The target is the Ras-binding domain (PI3K-RBD) of human phosphatidylinositol 4,5-bisphosphate 3-kinase catalytic subunit alpha.

Target sequence: KGQIIVVIWVIVSPNNDKQKYTLKINHDCVPEQVIAEAIRKKTRSMLLSSEQLKLCVLEYQGKYILKVCGCDEYFLEKYPLSQYKYIRSCIMLGRMPNLMLMA

Starting antibody Fv, with VH and VL each numbered sequentially: VH: QVQLVESGGGVVRPGRSLRLSCAASGFTYDSPGENWVRQAPGKGLEWVAYINIYFGSIYYRDSVKGRFTISRDDSKNTLYLQMNSLRTEDTAVYYCARNTVDVDDDDDNPDGMNVWGLGTTVTVSS VL: DIVMTQSPLSLSVTPGEPASISCRSSQSLVNDYGENLLDWYLQKPGHSPQLLIYLASNRASGVPDRFSGSGSGTEYTLKISRVEAEDVGVYYCMQSSENPPTFGQGTKLEIK

Co-folded model of the target and the binder:
Amino acid sequence: KGQIIVVIWVIVSPNNDKQKYTLKINHDCVPEQVIAEAIRKKTRSMLLSSEQLKLCVLEYQGKYILKVCGCDEYFLEKYPLSQYKYIRSCIMLGRMPNLMLMA
Amino acid sequence: QVQLVESGGGVVRPGRSLRLSCAASGFTYDSPGENWVRQAPGKGLEWVAYINIYFGSIYYRDSVKGRFTISRDDSKNTLYLQMNSLRTEDTAVYYCARNTVDVDDDDDNPDGMNVWGLGTTVTVSS
Amino acid sequence: DIVMTQSPLSLSVTPGEPASISCRSSQSLVNDYGENLLDWYLQKPGHSPQLLIYLASNRASGVPDRFSGSGSGTEYTLKISRVEAEDVGVYYCMQSSENPPTFGQGTKLEIK
């Protein structure tokens, strides 16, 4: 209870390949926490040290913001994710929000 | 890998009640939305009711609102449909259907009703 | 309620030939975020429905690539590039843009 399922798309250089990560997160997570969870999942197989992971997360949090896939709705504020209109509409319909990291 | 099995169907007279159950077997994945969908003999599919796992929001089609109650027992991962004041037009095969999500498999999480039960038959006749 | 109209309602196809099924909605199924909230299901004879296509164009897991979905707004199409015997059954479109979700009437596909 209180968790939502979101899909986070990450575009990976140099070929602009898309990778997606399905996250089960607390509904009150803010966008930077969601980015952190996505990066922890993305790097899981890389066996990073705790310090390497922290630096990677900070780099992504500093360079990227979350947006809705396919439109120009950006998650610029530090609201809990469940308070954004797109997220609430997905929750109402029982759908998985699709977000992407955008530079 | 998830199999849904409905039970509780039968033959009843109008005005009576039935309770349908939908139990999941196999590994239990998260399910953002759980539905009852019915199909009258020789007819198409008709959505009946829906429950949202996120906040427990519930929706019914108008023709069953006030008569049917959807609910869930999380400890048994079982979905229910309590059907009261049954009418002949409620005669159908009832399916449960879920949007099942495996959060550990990033490659394939479709956003539709990707798992359906086998169906249970409800016949309302005098 | 959003009315979903399928055509044709019945289709008889020679194996190996293409098939096309259309689905029209009484109002746009595109949400504020550009998503087309339309799914396609197949119900094979004697079986439960199965998901084929979600969000208009995405194939569900295990669905052969001969199935494709397209469309936007109020007009959607399911295509089968080369029909096989296992494709027989009734095809349904369903909108999830507004409550209640609604299905089309179904299109029965048979082998000639």

All structures and outcomes here are computed predictions, and none has been measured in the laboratory.

## Mutant 1: VH 54 and VL 99

VH p.Tyr54Lys/VL p.Asn99Asp replaces a tyrosine that rests on target Ile4 and Ile91 and hydrogen-bonds to the Ile5 backbone, and an asparagine with no steady contact. Once both substitutions are made, the predicted interaction is severely undermined. No reliable pose emerges, though burying a charge among isoleucines is one plausible cost.

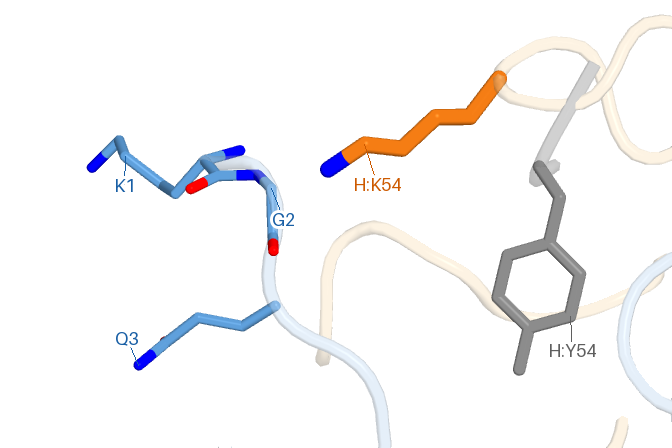
VH p.Tyr54Lys near target Lys1, Gly2 and Gln3, with the old binder overlaid on the new pose (old side chain gray, new orange, target blue). Each close-up shows one of several predicted models, with close polar atoms joined by dashes; a bond that most other predictions lack is treated as absent in the text.

## Mutant 2: VH 32 and VL 97

In VH p.Pro32Gln/VL p.Ser97Met, the outgoing proline touches target Ile5, while the serine has no steady partner. Predicted engagement persists essentially unchanged, so the starting design remains the incumbent. The glutamine trades packing for a hydrogen bond to the Ile5 backbone, perhaps an even exchange, and the methionine only grazes target Leu93.

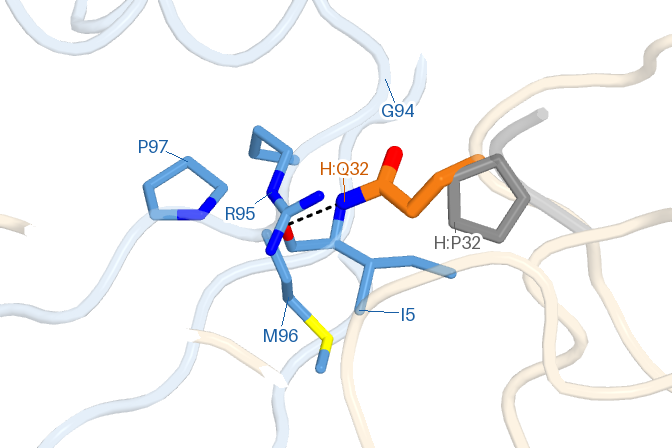
VH p.Pro32Gln with target Ile5 and Gly94 to Pro97.

## Mutant 3: VH 106 and 107

VH p.Asp106Trp/p.Asp107Trp removes two acids. The first touches target Tyr21, hydrogen-bonds to the Thr22 backbone and forms a salt bridge with Lys41; the second brushes Lys20. Together the substitutions compromise predicted affinity. Of the old contacts at its position, VH Trp106 keeps only Tyr21, suggesting that bulk cannot replace the polar bonds.

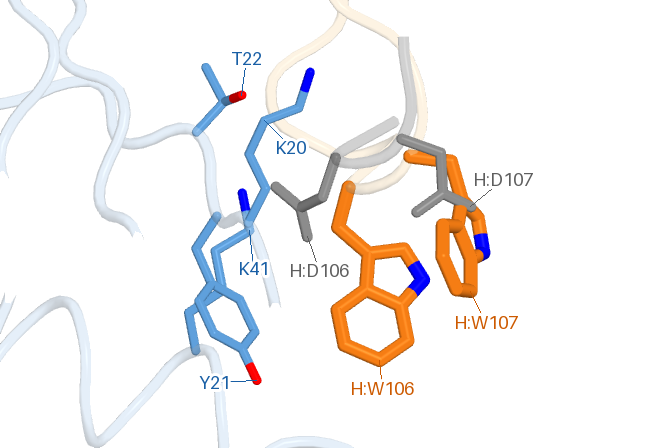
VH p.Asp106Trp/p.Asp107Trp with target Lys20, Tyr21, Thr22 and Lys41.

## Mutant 4: VH 52

VH p.Asn52Val removes a hydrogen bond to the target Ile91 backbone. Predicted status: affinity roughly retained, incumbent unchanged. Valine packs against target Ile91 and Gly94, which may offset the lost bond.

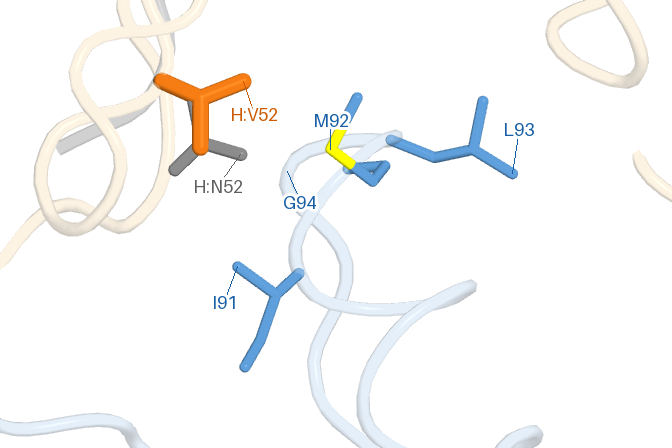
VH p.Asn52Val with target Ile91 to Gly94.

## Mutant 5: VH 101 and 106

VH p.Val101Asn/p.Asp106Gln alters a valine lying against target Ile5 and Met96, and the aspartate paired with target Lys41. With these changes, the modelled interaction is greatly weakened and the pose is uncertain. Losing either hydrophobic packing or the charge pair could be responsible.

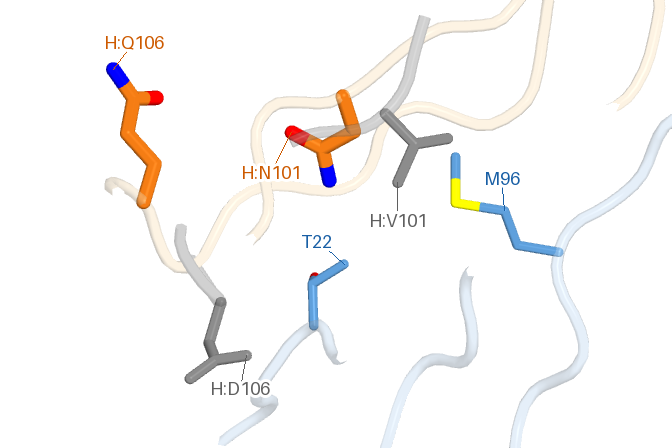
VH p.Val101Asn/p.Asp106Gln near target Thr22 and Met96, with the old binder overlaid on the new pose.

## Mutant 6: VH 52 and 101

VH p.Asn52Met/p.Val101Tyr replaces the asparagine bonded to target Ile91 and the valine on target Ile5 and Met96. Predicted engagement wanes. Tyrosine may be too large for the valine's place, but there is no dependable structure to show it.

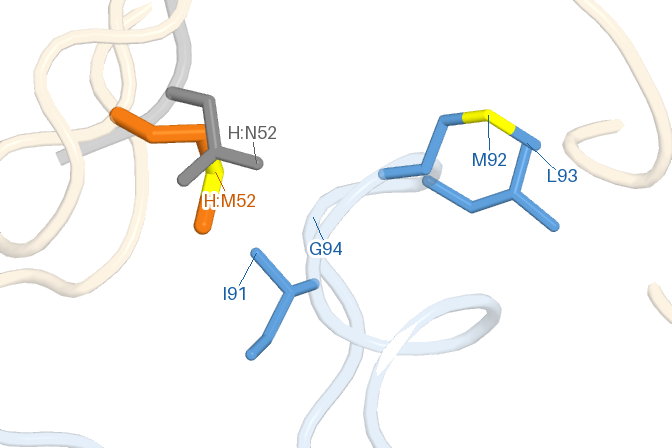
VH p.Asn52Met with target Ile91 to Gly94.

## Mutant 7: VH 30

VH p.Asp30Ala trims an aspartate that touches target Ile5 and forms a salt bridge with Lys24. Introduced alone, it lowers predicted affinity and leaves the pose unsettled. The charge pair probably helps anchor CDR-H1.

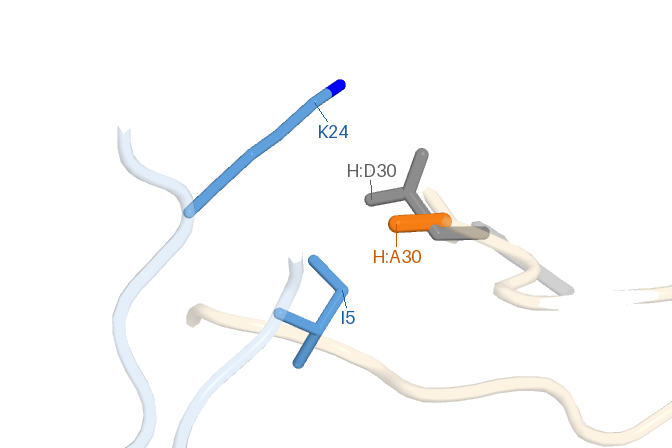
VH p.Asp30Ala with target Ile5 and Lys24.

## Mutant 8: VL 33

VL p.Tyr33Lys replaces a tyrosine nestled among target Val68, Cys71, Glu73 and Tyr86 and hydrogen-bonded to the Tyr86 backbone. Predicted status: affinity diminished versus the incumbent. Lysine reaches the same residues and forms a salt bridge with Glu73, which apparently does not repay the loss of the ring.

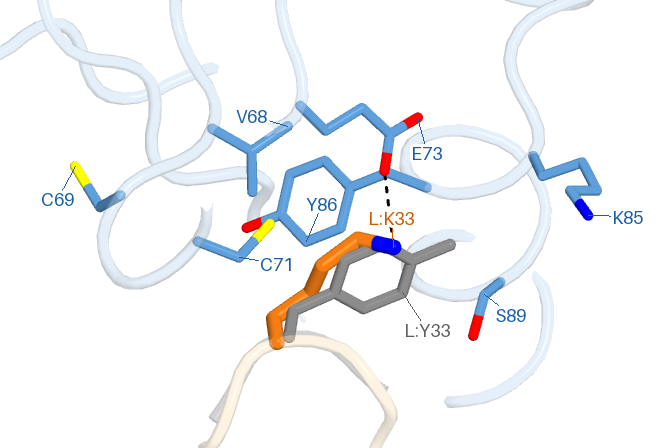
VL p.Tyr33Lys with target Val68, Cys71, Glu73 and Tyr86.

## Mutant 9: VH 52 and 103

VH p.Asn52Trp/p.Val103Phe enlarges the asparagine bonded to target Ile91 and a valine touching target Ile5 and Thr22. With both in place, the predicted interaction stays about level, and the incumbent holds. Tryptophan covers target Cys90, Ile91 and Gly94, while phenylalanine adds Leu23 and Lys24. Contacts lost by VH Asp30, Tyr50 and Tyr54 may cancel these gains.

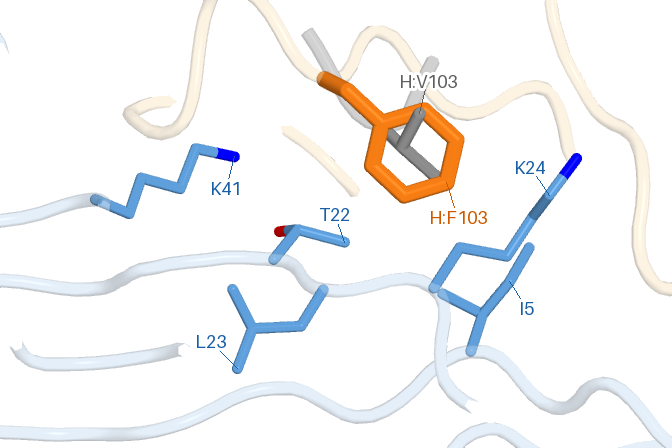
VH p.Val103Phe with target Ile5, Thr22 to Lys24, and Lys41.

## Mutant 10: VH 52

VH p.Asn52Ile again removes the bond to the target Ile91 backbone. Predicted engagement falls sharply, with no trustworthy pose. Since the similar valine is tolerated, the contacts do not explain so large a drop.

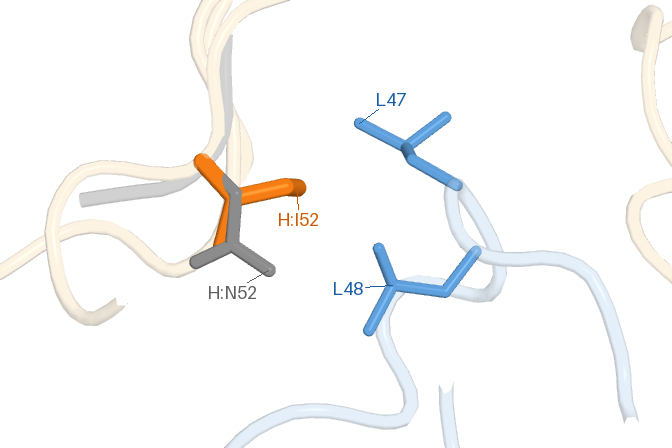
VH p.Asn52Ile near target Leu47 and Leu48, with the old binder overlaid on the new pose.

## Mutant 11: VL 33

VL p.Tyr33Ile puts a branched aliphatic side chain in place of the ring between target Val68, Cys71, Glu73 and Tyr86. It gives a poorer predicted affinity and an uncertain pose. Hydrophobicity alone seems insufficient here.

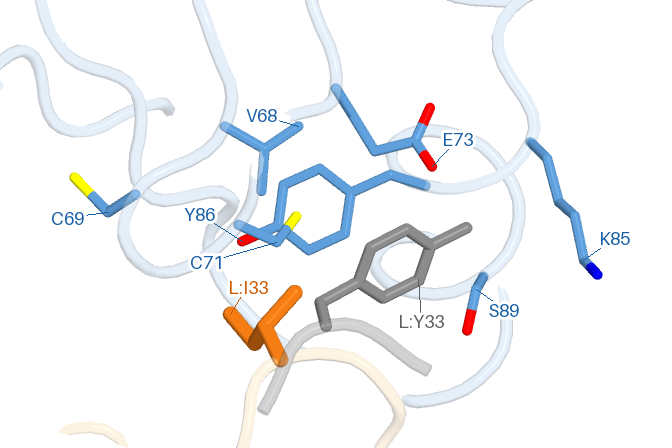
VL p.Tyr33Ile with target Val68, Cys71, Glu73 and Tyr86.

## Mutant 12: VH 50 and VL 99

VH p.Tyr50Met/VL p.Asn99Trp replaces a tyrosine hydrogen-bonded to the backbone of target Leu93 and Gly94, and an asparagine without a steady partner. Predicted status: affinity improved, making this the new incumbent. Methionine barely reaches those residues, while tryptophan settles against Leu93. Covering that leucine may drive the gain, although neither substitution is tested alone.

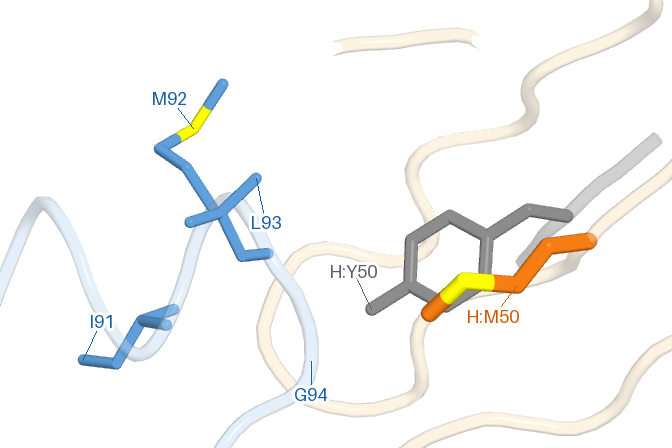
VH p.Tyr50Met with target Ile91 to Gly94.

## Mutant 13: VH 54 and 110

VH p.Tyr54Val/p.Pro110Thr changes a tyrosine now touching target Ile4, Ile91 and Gly94, and a proline skimming target Met96. Once they are made, the predicted interaction is strengthened, and both are carried forward. Valine fits against target Gly2, Ile4, His27 and Ile91, while threonine still only skims Met96. VH Tyr59 also gains target Met92. A compact side chain may seat CDR-H2 better, or removing proline may relax CDR-H3.

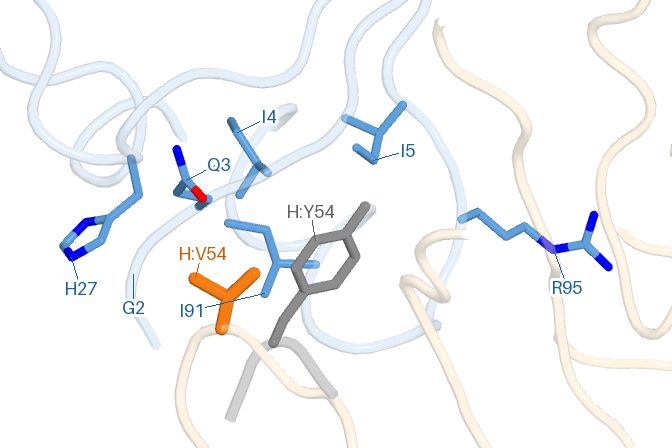
VH p.Tyr54Val with target Gly2, Ile4, His27 and Ile91.

## Mutant 14: VL 35

VL p.Glu35Trp replaces a glutamate that now scarcely meets target Tyr86. Predicted engagement weakens, even though tryptophan lies against target Tyr86, Cys90 and Arg95. The contacts offer no clear explanation, but losing negative charge near the arginine may matter.

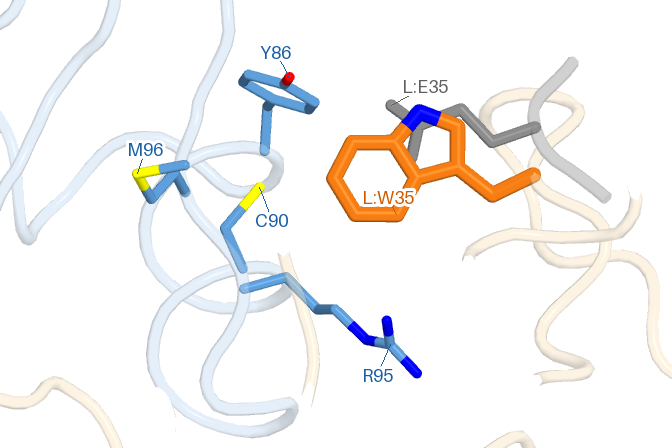
VL p.Glu35Trp with target Tyr86, Cys90, Arg95 and Met96.

## Mutant 15: VH 50 and 52

VH p.Met50Tyr/p.Asn52Val replaces residues that now pack against target Leu93 and Ile91, respectively. Introduced into the incumbent, the pair reduces predicted affinity. The restored tyrosine bonds to the target Gly94 backbone, and valine touches Ile91 and Met92. However, VH Val54 loses target His27 and Ile91, hinting at an unfavorable shift of CDR-H2.

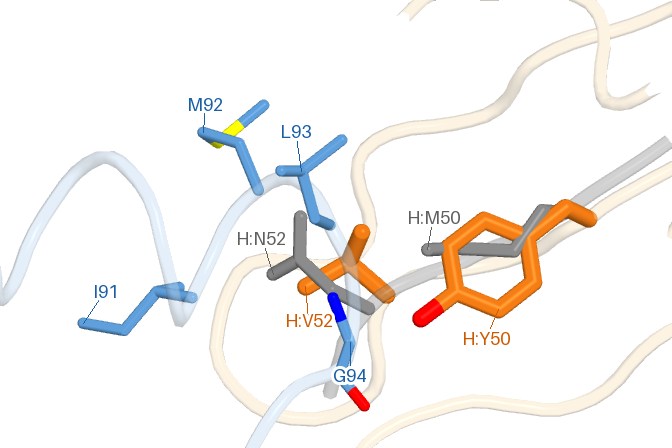
VH p.Met50Tyr/p.Asn52Val with target Ile91 to Gly94.

## Mutant 16: VH 52 and VL 96

VH p.Asn52Val/VL p.Ser96Ala changes the asparagine on target Ile91 and a serine hydrogen-bonded to target Arg95. Predicted status: affinity below the incumbent's. Valine keeps the Ile91 contact, but alanine cannot supply the bond. The missing hydroxyl may be to blame, as may packing lost elsewhere in CDR-H2.

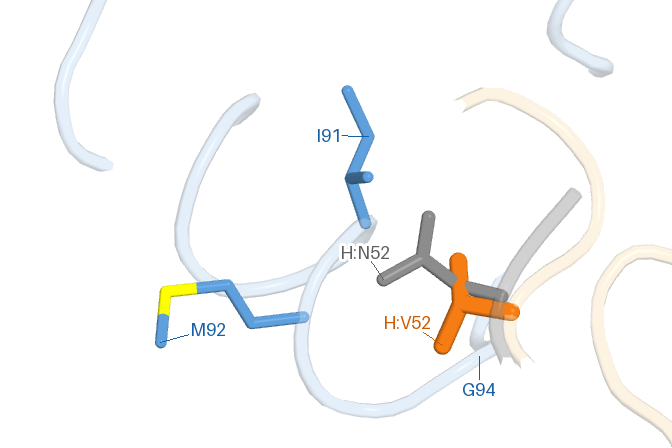
VH p.Asn52Val with target Ile91, Met92 and Gly94.

## Mutant 17: VH 32

VH p.Pro32Leu replaces a proline that now rests on target Gly94. With this substitution, the predicted interaction grows stronger, and the mutant becomes the incumbent. Leucine spans target Ile5, Gly94 and Arg95, and VH Asn99 gains packing on Gly94. The longer nonpolar side chain probably fills space between the target's strand and loop.

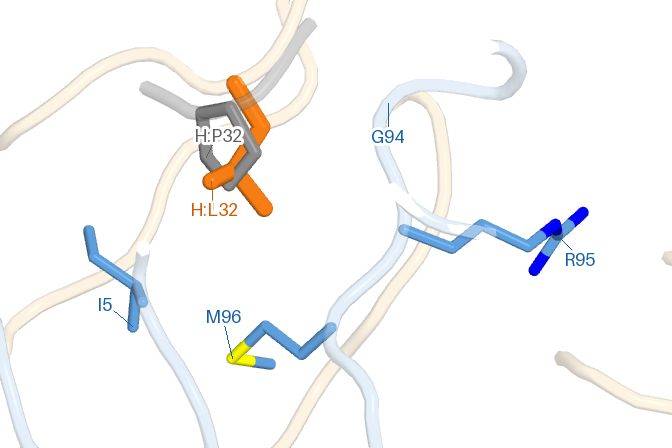
VH p.Pro32Leu with target Ile5, Gly94, Arg95 and Met96.

## Mutant 18: VH 55 and VL 33

VH p.Phe55Gln/VL p.Tyr33Phe removes a ring touching target Ile91 and Met92, and the hydroxyl bonded to the target Tyr86 backbone. Predicted engagement remains much the same, so neither is kept. Glutamine holds on to Ile91, and phenylalanine contacts target Cys71, Glu73, Lys85 and Tyr86. At VL 33, the ring appears to matter more than its hydroxyl.

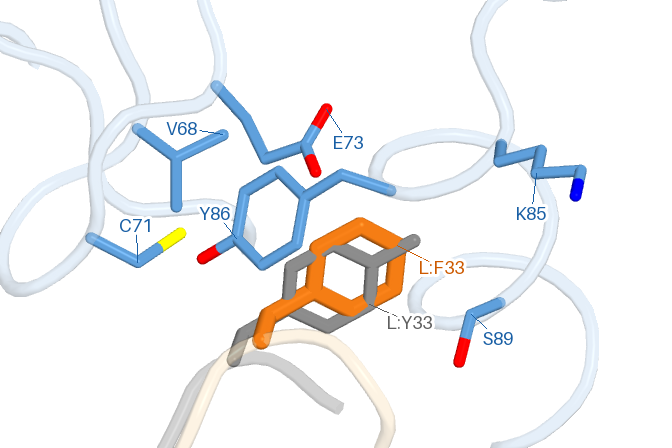
VL p.Tyr33Phe with target Cys71, Glu73, Lys85 and Tyr86.

## What the predictions favor

The best design is mutant 17, which carries VH p.Pro32Leu/p.Tyr50Met/p.Tyr54Val/p.Pro110Thr and VL p.Asn99Trp. It is predicted to bind far better than the starting design, with a confidently modelled interface.

Final sequence: VH: QVQLVESGGGVVRPGRSLRLSCAASGFTYDSLGENWVRQAPGKGLEWVAMINIVFGSIYYRDSVKGRFTISRDDSKNTLYLQMNSLRTEDTAVYYCARNTVDVDDDDDNTDGMNVWGLGTTVTVSS VL: DIVMTQSPLSLSVTPGEPASISCRSSQSLVNDYGENLLDWYLQKPGHSPQLLIYLASNRASGVPDRFSGSGSGTEYTLKISRVEAEDVGVYYCMQSSEWPPTFGQGTKLEIK

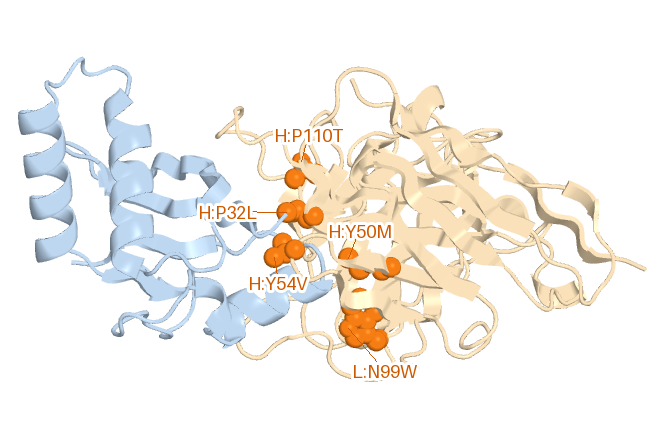
The final complex, with the target pale blue, the binder pale orange and the substituted side chains as orange spheres.

The predictions favor well-fitted nonpolar cover over target Ile4, Ile5 and the stretch from Ile91 to Met96. Leucine at VH 32, valines at VH 54 and 101, and tryptophan at VL 99 supply it, the last alongside methionine at VH 50. Only the leucine's benefit is shown in isolation.

Around this patch, the models favor polar partners for the target's basic residues: VH Asp30 for Lys24, VH Asp106 for Lys41, and VL Asp39 and Ser96 for Arg95. They also prefer an aromatic ring at VL 33, beside target Tyr86, and nothing tried improves on asparagine at VH 52.

The changes to avoid are removing the acids at VH 30 or 106, losing the ring at VL 33, and placing isoleucine at VH 52 or tryptophan at VL 35. Lysine at VH 54 and asparagine or tyrosine at VH 101 are also suspect, although each appears only in a double mutant.